The starting design is a 94-residue minibinder with a set of strands followed by a helical stretch, and the model cannot place it on the target with any confidence. That target is a dinitrogenase iron-molybdenum cofactor biosynthesis domain-containing protein from Anaerocolumna jejuensis DSM 15929. Every structure and outcome here is computed, and none is measured.

Target sequence: MSYRVGFASIDGAVVDEHFGSARYWQIYDIDAKETFVETRKTAAKCAGHCEGGFDHILAVLDDCDALFVSRIGESAAAVMIAKGKRVFEAQGAVEDIIAELIENDYWSMSHGSDI

Starting binder: NRAVAVTEELDGGTLRVIAEPEPDPDPEPDNPLTLFFLTFERRARGGPWRELVQLPVRRENVPENMKRVARRIGVPESEVLPLAREALRELLAQ

Co-folded model of the target and the binder:
Amino acid sequence: MSYRVGFASIDGAVVDEHFGSARYWQIYDIDAKETFVETRKTAAKCAGHCEGGFDHILAVLDDCDALFVSRIGESAAAVMIAKGKRVFEAQGAVEDIIAELIENDYWSMSHGSDI
Amino acid sequence: NRAVAVTEELDGGTLRVIAEPEPDPDPEPDNPLTLFFLTFERRARGGPWRELVQLPVRRENVPENMKRVARRIGVPESEVLPLAREALRELLAQ
């Protein structure tokens, strides 16, 4: 079963952006293999300075089932999880995280949110 | 610097990469031009350009990023990587 993952990463090498200030998201479809879909830009100002705080990010990442970020605040995490997304704080190479996701088949073992 | 475009002929059409400087949210102190935005487009003979993918790329990560691009657009890395390097070389020469 395929699912879509967003990595908060400037250029796709490592997870290196905090959720609240992330400007680039590397989007992958994951199943038996990974498929890079595209890079999406988000407006960091809306993540930190707009009253609707999460509306822009939610619109950009609506189709993502899981998000990997270097850090996320508790309230932001709660909002994403309430929208049905799995959210992970991770450090390290995007390629290694993807390999682990495929090897462990995490999505097929769980149909709920994990933190 | 202004965007540069570099093309190469492939079976059934032309592949183009457009490269431009991208403001780096976390710049290197000694090298402010470290992040670039690449747009890959393809055109069948006589047809319009069709965007395939675009992405930010750090200079040191060009080979790894071109592996992702090659898989995404169905073009061998041996065609994608030299094209991207040529575009970046021309951009930096400005």

Each variant is made from the best design so far, the incumbent, and compared with it.

## Variant 1: positions 22 and 55

The binder's glutamate 22, in a loop, goes to arginine, and leucine 55, in the fourth strand, to valine. Neither has defined contacts to begin with. The variant ranks lower than the start. It too lacks a settled pose, so there is no interface to explain why.

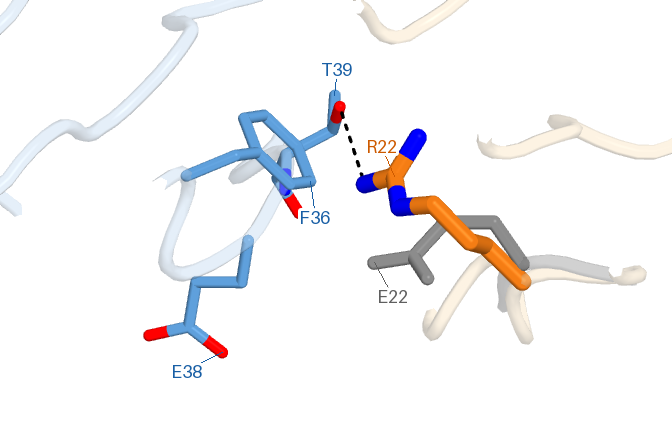
Glutamate 22 to arginine near target Phe36, Glu38 and Thr39, with the old binder laid onto the new pose and, as in every close-up, the old side chain gray, the new orange and target residues blue. Each close-up shows one of several predicted models, with close polar atoms joined by dashes; the text follows the consensus of the predictions, so the two can differ.

## Variant 2: positions 37 and 58

Phenylalanine 37, in the binder's third strand, becomes glutamate, and arginine 58, in a loop, becomes asparagine, again with no known partners. This pair ranks lower. It removes an aromatic ring and makes the binder more negative, but with the placement still uncertain, neither effect can be blamed.

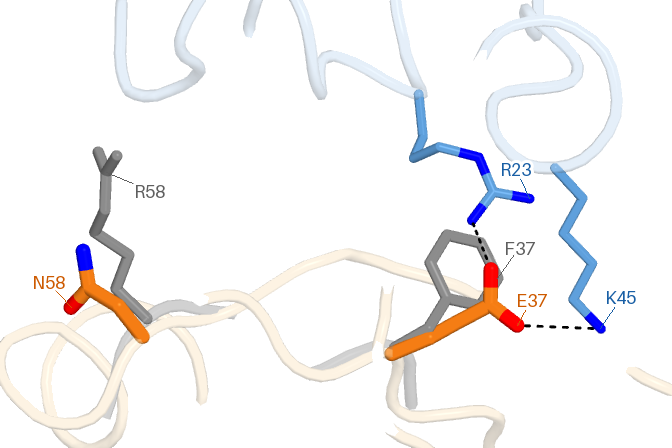
Arginine 58 to asparagine and phenylalanine 37 to glutamate near target Arg23 and Lys45, with the old binder laid onto the new pose.

## Variant 3: positions 54 and 55

Two neighbours in the binder's fourth strand, neither with established contacts, change together: glutamine 54 to methionine and leucine 55 to phenylalanine. The result ranks below the start. This more hydrophobic strand yields no reliable pose.

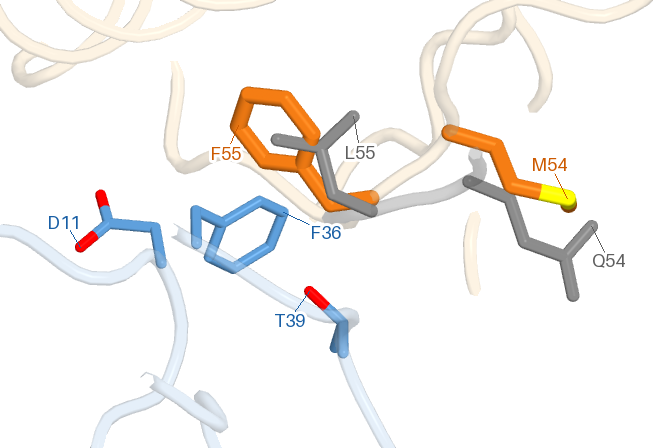
Leucine 55 to phenylalanine and glutamine 54 to methionine, with target Asp11, Phe36 and Thr39.

## Variant 4: positions 54 and 64

Glutamine 54 goes to phenylalanine, and glutamate 64, in the binder's first helix, to lysine. Neither old residue has an assignable partner. The variant ranks far higher and becomes the incumbent, with both mutations carried forward.

Now there is a pose to read. The binder's Phe54 packs against target Lys41, and its Lys64 forms a salt bridge with target Glu95. An aromatic ring can lie along the aliphatic part of a lysine, and reversing the charge at 64 could turn repulsion into attraction. This comparison cannot divide the credit.

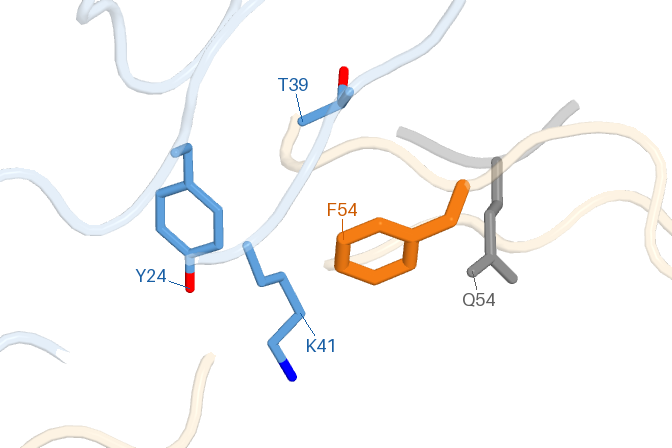
Glutamine 54 to phenylalanine, with target Tyr24, Thr39 and Lys41.

## Variant 5: position 54

Phenylalanine 54, which rests on target Lys41, goes back to glutamine. On its own, the reversion ranks lower.

Gln54 only grazes target Thr39. The binder's Glu22 takes up a salt bridge with target Lys41, but its Phe37 leaves target Tyr24 and its Arg58 loses salt bridges to target Asp11 and Asp16. So the ring contributes, perhaps by steadying the wider interface. A pose survives with Lys64 as the only difference from the start, which suggests the lysine matters too.

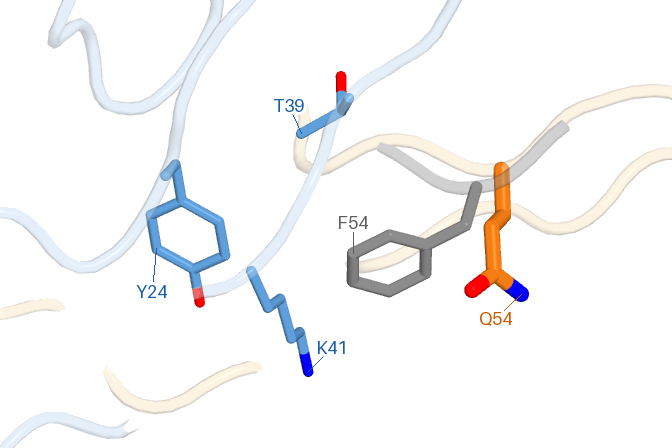
Phenylalanine 54 to glutamine, with target Tyr24, Thr39 and Lys41.

## Variant 6: positions 35 and 56

Leucine 35, a binder loop residue touching target Ile10, becomes phenylalanine. Proline 56, in the fourth strand against target Ile10, Tyr24 and Thr39, becomes threonine. Together they rank lower.

Locally the contacts look attractive. Phe35 reaches both Ile10 and Tyr24 on the target, while Thr56 hydrogen bonds to target Gln26, Thr39 and the Ile10 backbone. However, the binder's Arg58 loses its contacts with target Ile10 and the Asp11 backbone, and its Glu22 parts from target Arg23. The new bonds may not repay that disturbance.

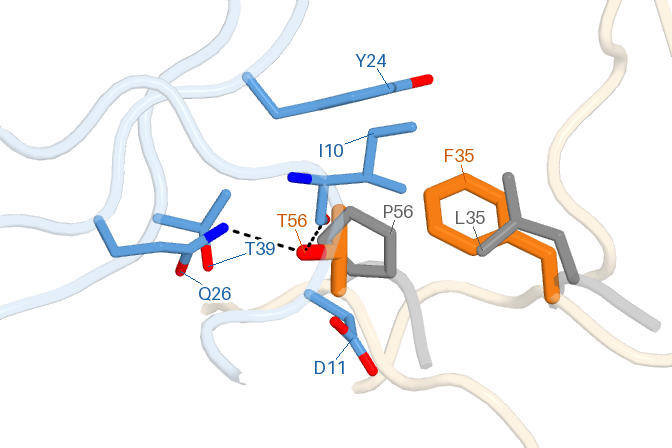
Proline 56 to threonine and leucine 35 to phenylalanine, with target Ile10, Asp11, Tyr24, Gln26 and Thr39.

## Variant 7: positions 35 and 72

Leucine 35, on target Ile10, goes to isoleucine, and arginine 72 to leucine. From the binder's first helix, Arg72 lies against target Phe36 and Val37 and hydrogen bonds to the Val37 backbone. The variant ranks much lower, and the model can no longer place it.

A leucine side chain cannot make that hydrogen bond and has less reach, which makes position 72 the likelier cause, though the branching change at 35 is not excluded.

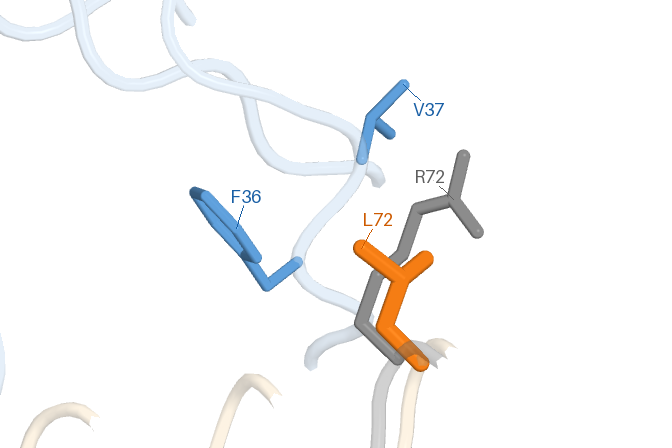
Arginine 72 to leucine, with target Phe36 and Val37.

## Variant 8: positions 55 and 64

Leucine 55, which just brushes target Thr39, becomes phenylalanine, and lysine 64, paired with target Glu95, returns to glutamate. This ranks far below the incumbent, with no dependable pose.

Glutamate would face a like charge on the target, and every design so far with Glu64 has lacked a settled placement. Crowding by the ring at 55 could also play a part.

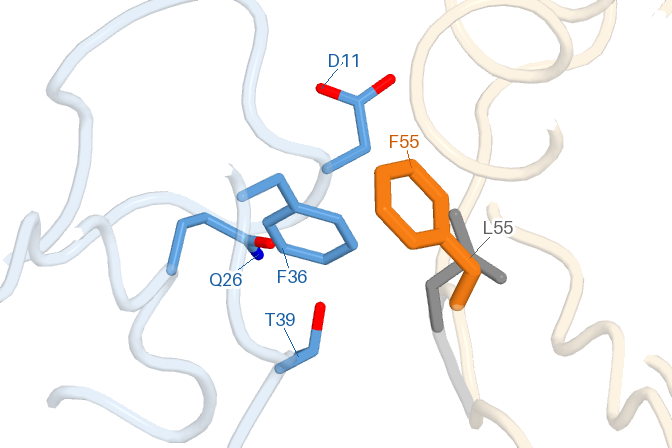
Leucine 55 to phenylalanine near target Asp11, Gln26, Phe36 and Thr39, with the variant laid onto the earlier design's pose.

## Variant 9: positions 37 and 72

The binder's phenylalanine 37, packed against target Tyr24, goes to isoleucine. Arginine 72, on target Phe36 and Val37, goes to glutamine. The pair ranks far lower.

Much is preserved: Ile37 still meets target Tyr24, and Gln72 keeps target Phe36 and the backbone hydrogen bond, though it no longer packs on Val37. Further off, the binder's Arg58 and Arg68 both lose interactions with target Asp11. The shorter, neutral residue at 72 or the missing ring at 37 may let the binder slip, but the local contacts hardly explain so large a drop.

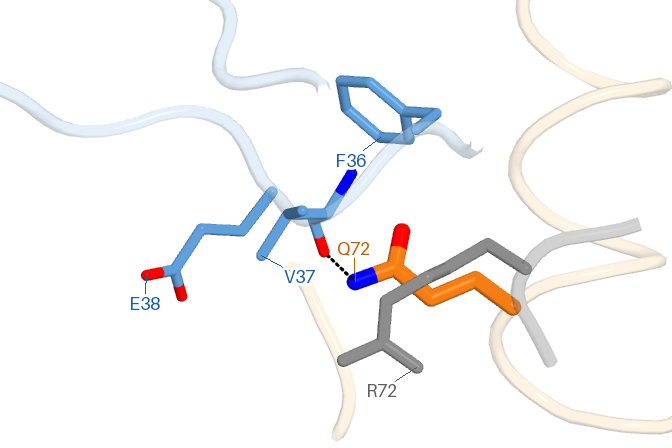
Arginine 72 to glutamine, with target Phe36, Val37 and Glu38.

## Variant 10: positions 58 and 72

Arginine 58 becomes asparagine and arginine 72 tyrosine. The binder's Arg58 packs on target Ile10 and Asp11 and forms salt bridges with Asp11 and Asp16, while Arg72 holds the target strand at Phe36 and Val37. The variant ranks much lower and has no clear pose.

Two long, positive side chains are removed at once from beside a target rich in acidic residues. Either loss might be enough.

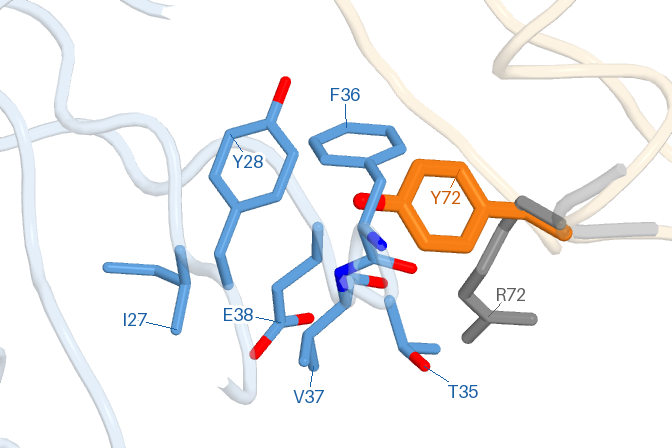
Arginine 72 to tyrosine near target Ile27, Tyr28, Thr35, Phe36, Val37 and Glu38, with the variant laid onto the earlier design's pose.

## Variant 11: position 56

Proline 56, nestled against target Ile10, Tyr24 and Thr39, goes to lysine. This single mutation ranks far lower, and the placement becomes uncertain.

A long, charged chain probably fits this compact, largely nonpolar spot poorly, and the binder also gives up proline's backbone constraint.

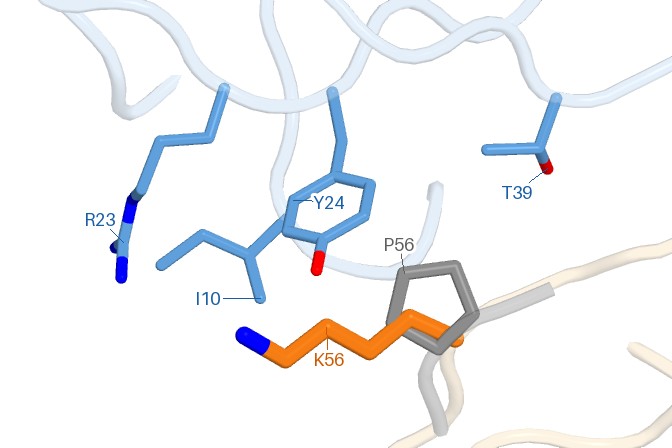
Proline 56 to lysine, with target Ile10, Arg23, Tyr24 and Thr39.

## Variant 12: positions 37 and 56

Phenylalanine 37 becomes isoleucine and proline 56 phenylalanine, changing two binder residues that both touch target Tyr24. The combination ranks far below the incumbent, without a credible pose.

Phenylalanine may be too bulky for the proline's place. Ile37 has now appeared in two poor variants, however, so it may share the blame.

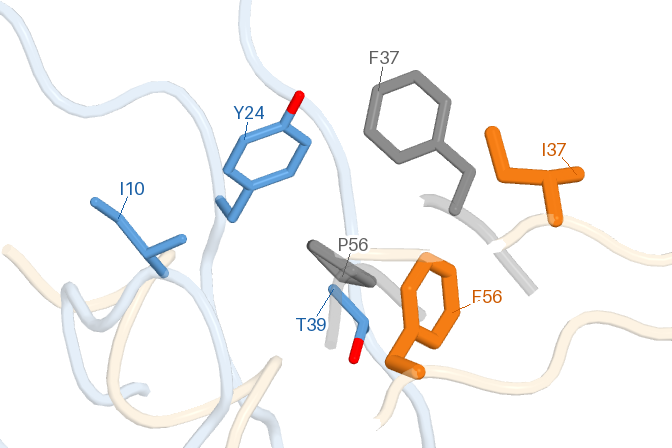
Proline 56 to phenylalanine and phenylalanine 37 to isoleucine near target Ile10, Tyr24 and Thr39, with the variant laid onto the earlier design's pose.

## Variant 13: positions 48 and 68

Proline 48, in a binder loop with no steady target contact, goes to glutamate. Arginine 68, in the first helix, goes to aspartate; the arginine packs on target Phe36 and hydrogen bonds to target Gln26, Tyr28 and the Asp11 backbone. The variant ranks higher and is the new incumbent, keeping both mutations.

Glu48 makes no steady contact either. Asp68 retains the hydrogen bond to target Tyr28 and packs on both Tyr28 and Phe36. The binder's Leu35 now reaches target Tyr24, its Asn61 meets target Ala13, and its Lys64 trades the Glu95 salt bridge for a hydrogen bond to the target's Gly12 backbone. A shorter residue at 68 may let the helix settle closer, although neither mutation is tested alone. That particular salt bridge appears dispensable.

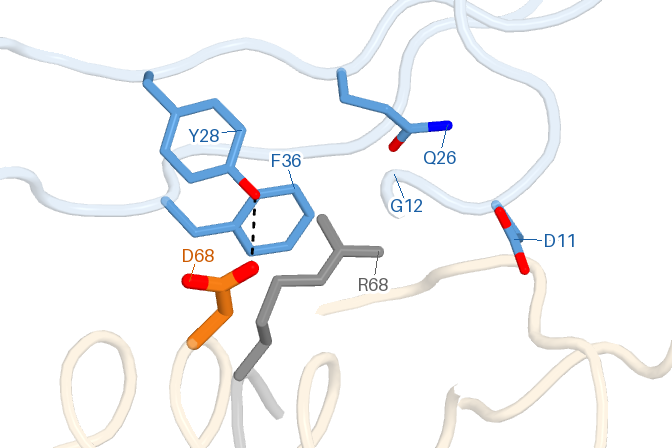
Arginine 68 to aspartate, with target Asp11, Gly12, Gln26, Tyr28 and Phe36.

## Variant 14: position 61

Asparagine 61 becomes aspartate. Sitting in the binder's first helix, the asparagine hydrogen bonds to target Asp11 and packs against Asp11 and Ala13. The mutation ranks far lower, and the pose is lost.

The two side chains have nearly the same shape, so chemistry is the likely reason: a hydrogen bond donor gives way to a negative charge right beside the target's aspartate.

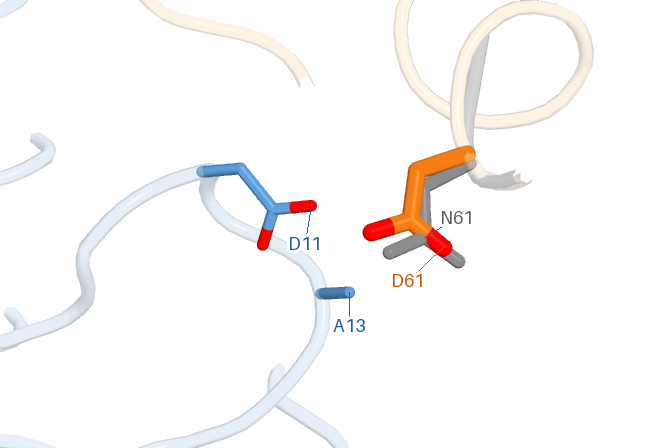
Asparagine 61 to aspartate near target Asp11 and Ala13, with the variant laid onto the earlier design's pose.

## Variant 15: positions 55 and 58

Leucine 55, in light contact with target Phe36 and Thr39, goes to threonine. Arginine 58, packed on target Ile10 and Asp11 and paired with Asp16, goes to phenylalanine. Against the incumbent this ranks much lower, with no secure placement.

A ring could offer packing but cannot replace the salt bridge. That seems the larger loss, though the polar residue at 55 may contribute.

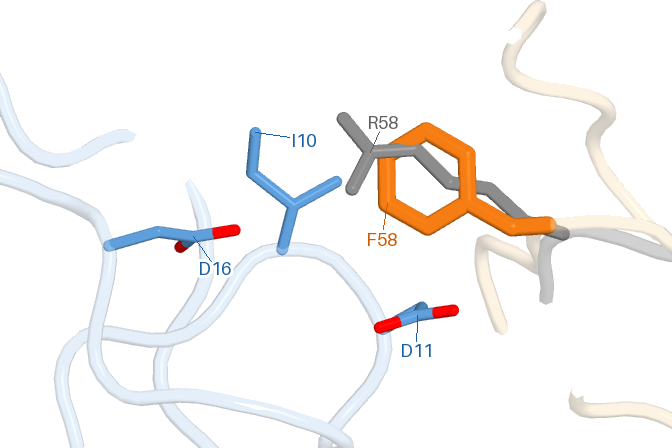
Arginine 58 to phenylalanine, with target Ile10, Asp11 and Asp16.

## Variant 16: position 56

Proline 56, now lying on target Tyr24 and Thr39, becomes valine. The variant ranks far lower and cannot be placed reliably.

Valine is small and nonpolar, so excess size or charge cannot be the whole story here. With threonine, lysine and phenylalanine also appearing in lower-ranked variants, the simplest inference is that proline's ring shape or backbone constraint matters.

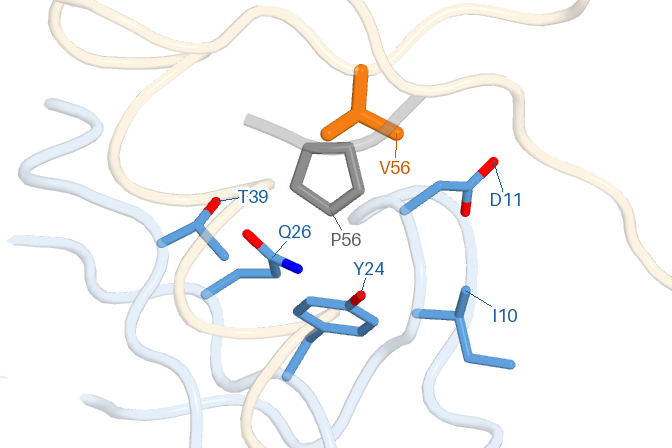
Proline 56 to valine near target Ile10, Asp11, Tyr24, Gln26 and Thr39, with the variant laid onto the earlier design's pose.

## Variant 17: position 58

Arginine 58, with its contacts to target Ile10, Asp11 and Asp16, is cut back to alanine. The result ranks far lower.

Ala58 has no lasting contact, and the pose shifts. The binder's Asp30 and Asn31 find target Ser21 and Arg23, while its Val53 and Phe54 come off target Phe36 and Lys41. This isolates the arginine's contribution, and suggests that its charge and reach hold the whole binder in register.

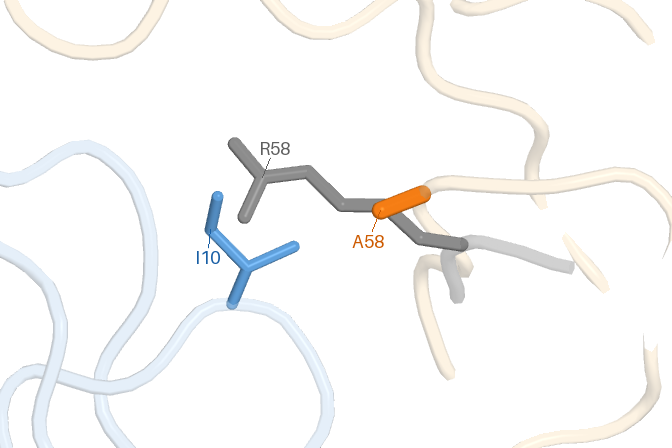
Arginine 58 to alanine near target Ile10, with the old binder laid onto the new pose.

## Variant 18: position 22

Glutamate 22, a binder loop residue in a salt bridge with target Arg23, goes to alanine. The variant ranks higher and replaces the incumbent.

Ala22 only skims target Tyr24, but its neighbours gain. The binder's Pro23 makes a backbone hydrogen bond to target Tyr24, and its Pro25 packs against target Ile10 and Arg23. An exposed salt bridge is often worth little, and removing this one may free the loop to lie closer.

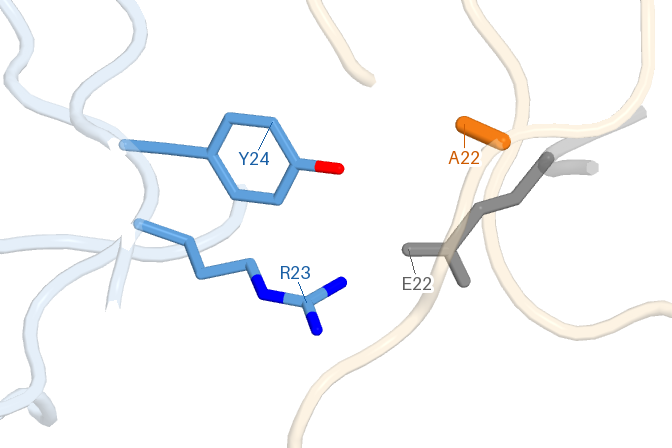
Glutamate 22 to alanine, with target Arg23 and Tyr24.

## The final design and what the target wants

Variant 18 is the best design overall. It ranks far higher than the start and has a confidently predicted interface. It carries glutamate 22 to alanine, proline 48 to glutamate, glutamine 54 to phenylalanine, glutamate 64 to lysine and arginine 68 to aspartate.

Final binder: NRAVAVTEELDGGTLRVIAEPAPDPDPEPDNPLTLFFLTFERRARGGEWRELVFLPVRRENVPKNMKDVARRIGVPESEVLPLAREALRELLAQ

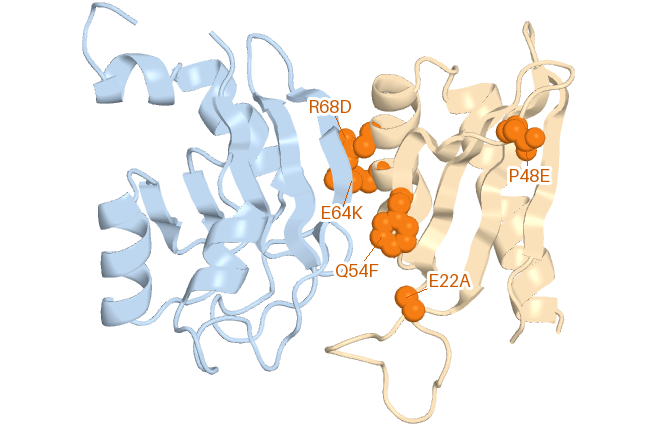
The whole final complex, with the target pale blue, the binder pale orange and the side chains that differ from the start as orange spheres.

At the target's acidic loop around Asp11 and Asp16, the predictions favor positive charge and hydrogen bond donors. That means arginine at binder position 58 and a neutral amide at 61, supported by Asn65 and by Lys64, which reaches target Gly12, Tyr28 and Glu95.

Across target Ile10, Tyr24, Thr39 and Lys41, they favor well-fitted nonpolar packing: proline at binder position 56 and phenylalanine at 54, with Pro25, Leu35 and Phe37 around them. A small residue at 22 appears to help its loop join in.

Around target Tyr28, Phe36 and Val37, the preferred design packs binder Val53 and Leu55, accepts a short aspartate at 68 and keeps arginine at 72, although the evidence at 55, 68 and 72 comes only from paired mutations. The binder's Arg71 hydrogen bonds to the target's Glu34 backbone but sits near the like charge of Lys33, and is untested.

The predictions argue against an acid at binder position 61 and probably at 64, against replacing Pro56 or Arg58, and against judging a mutation by its own contacts without checking what moves around it.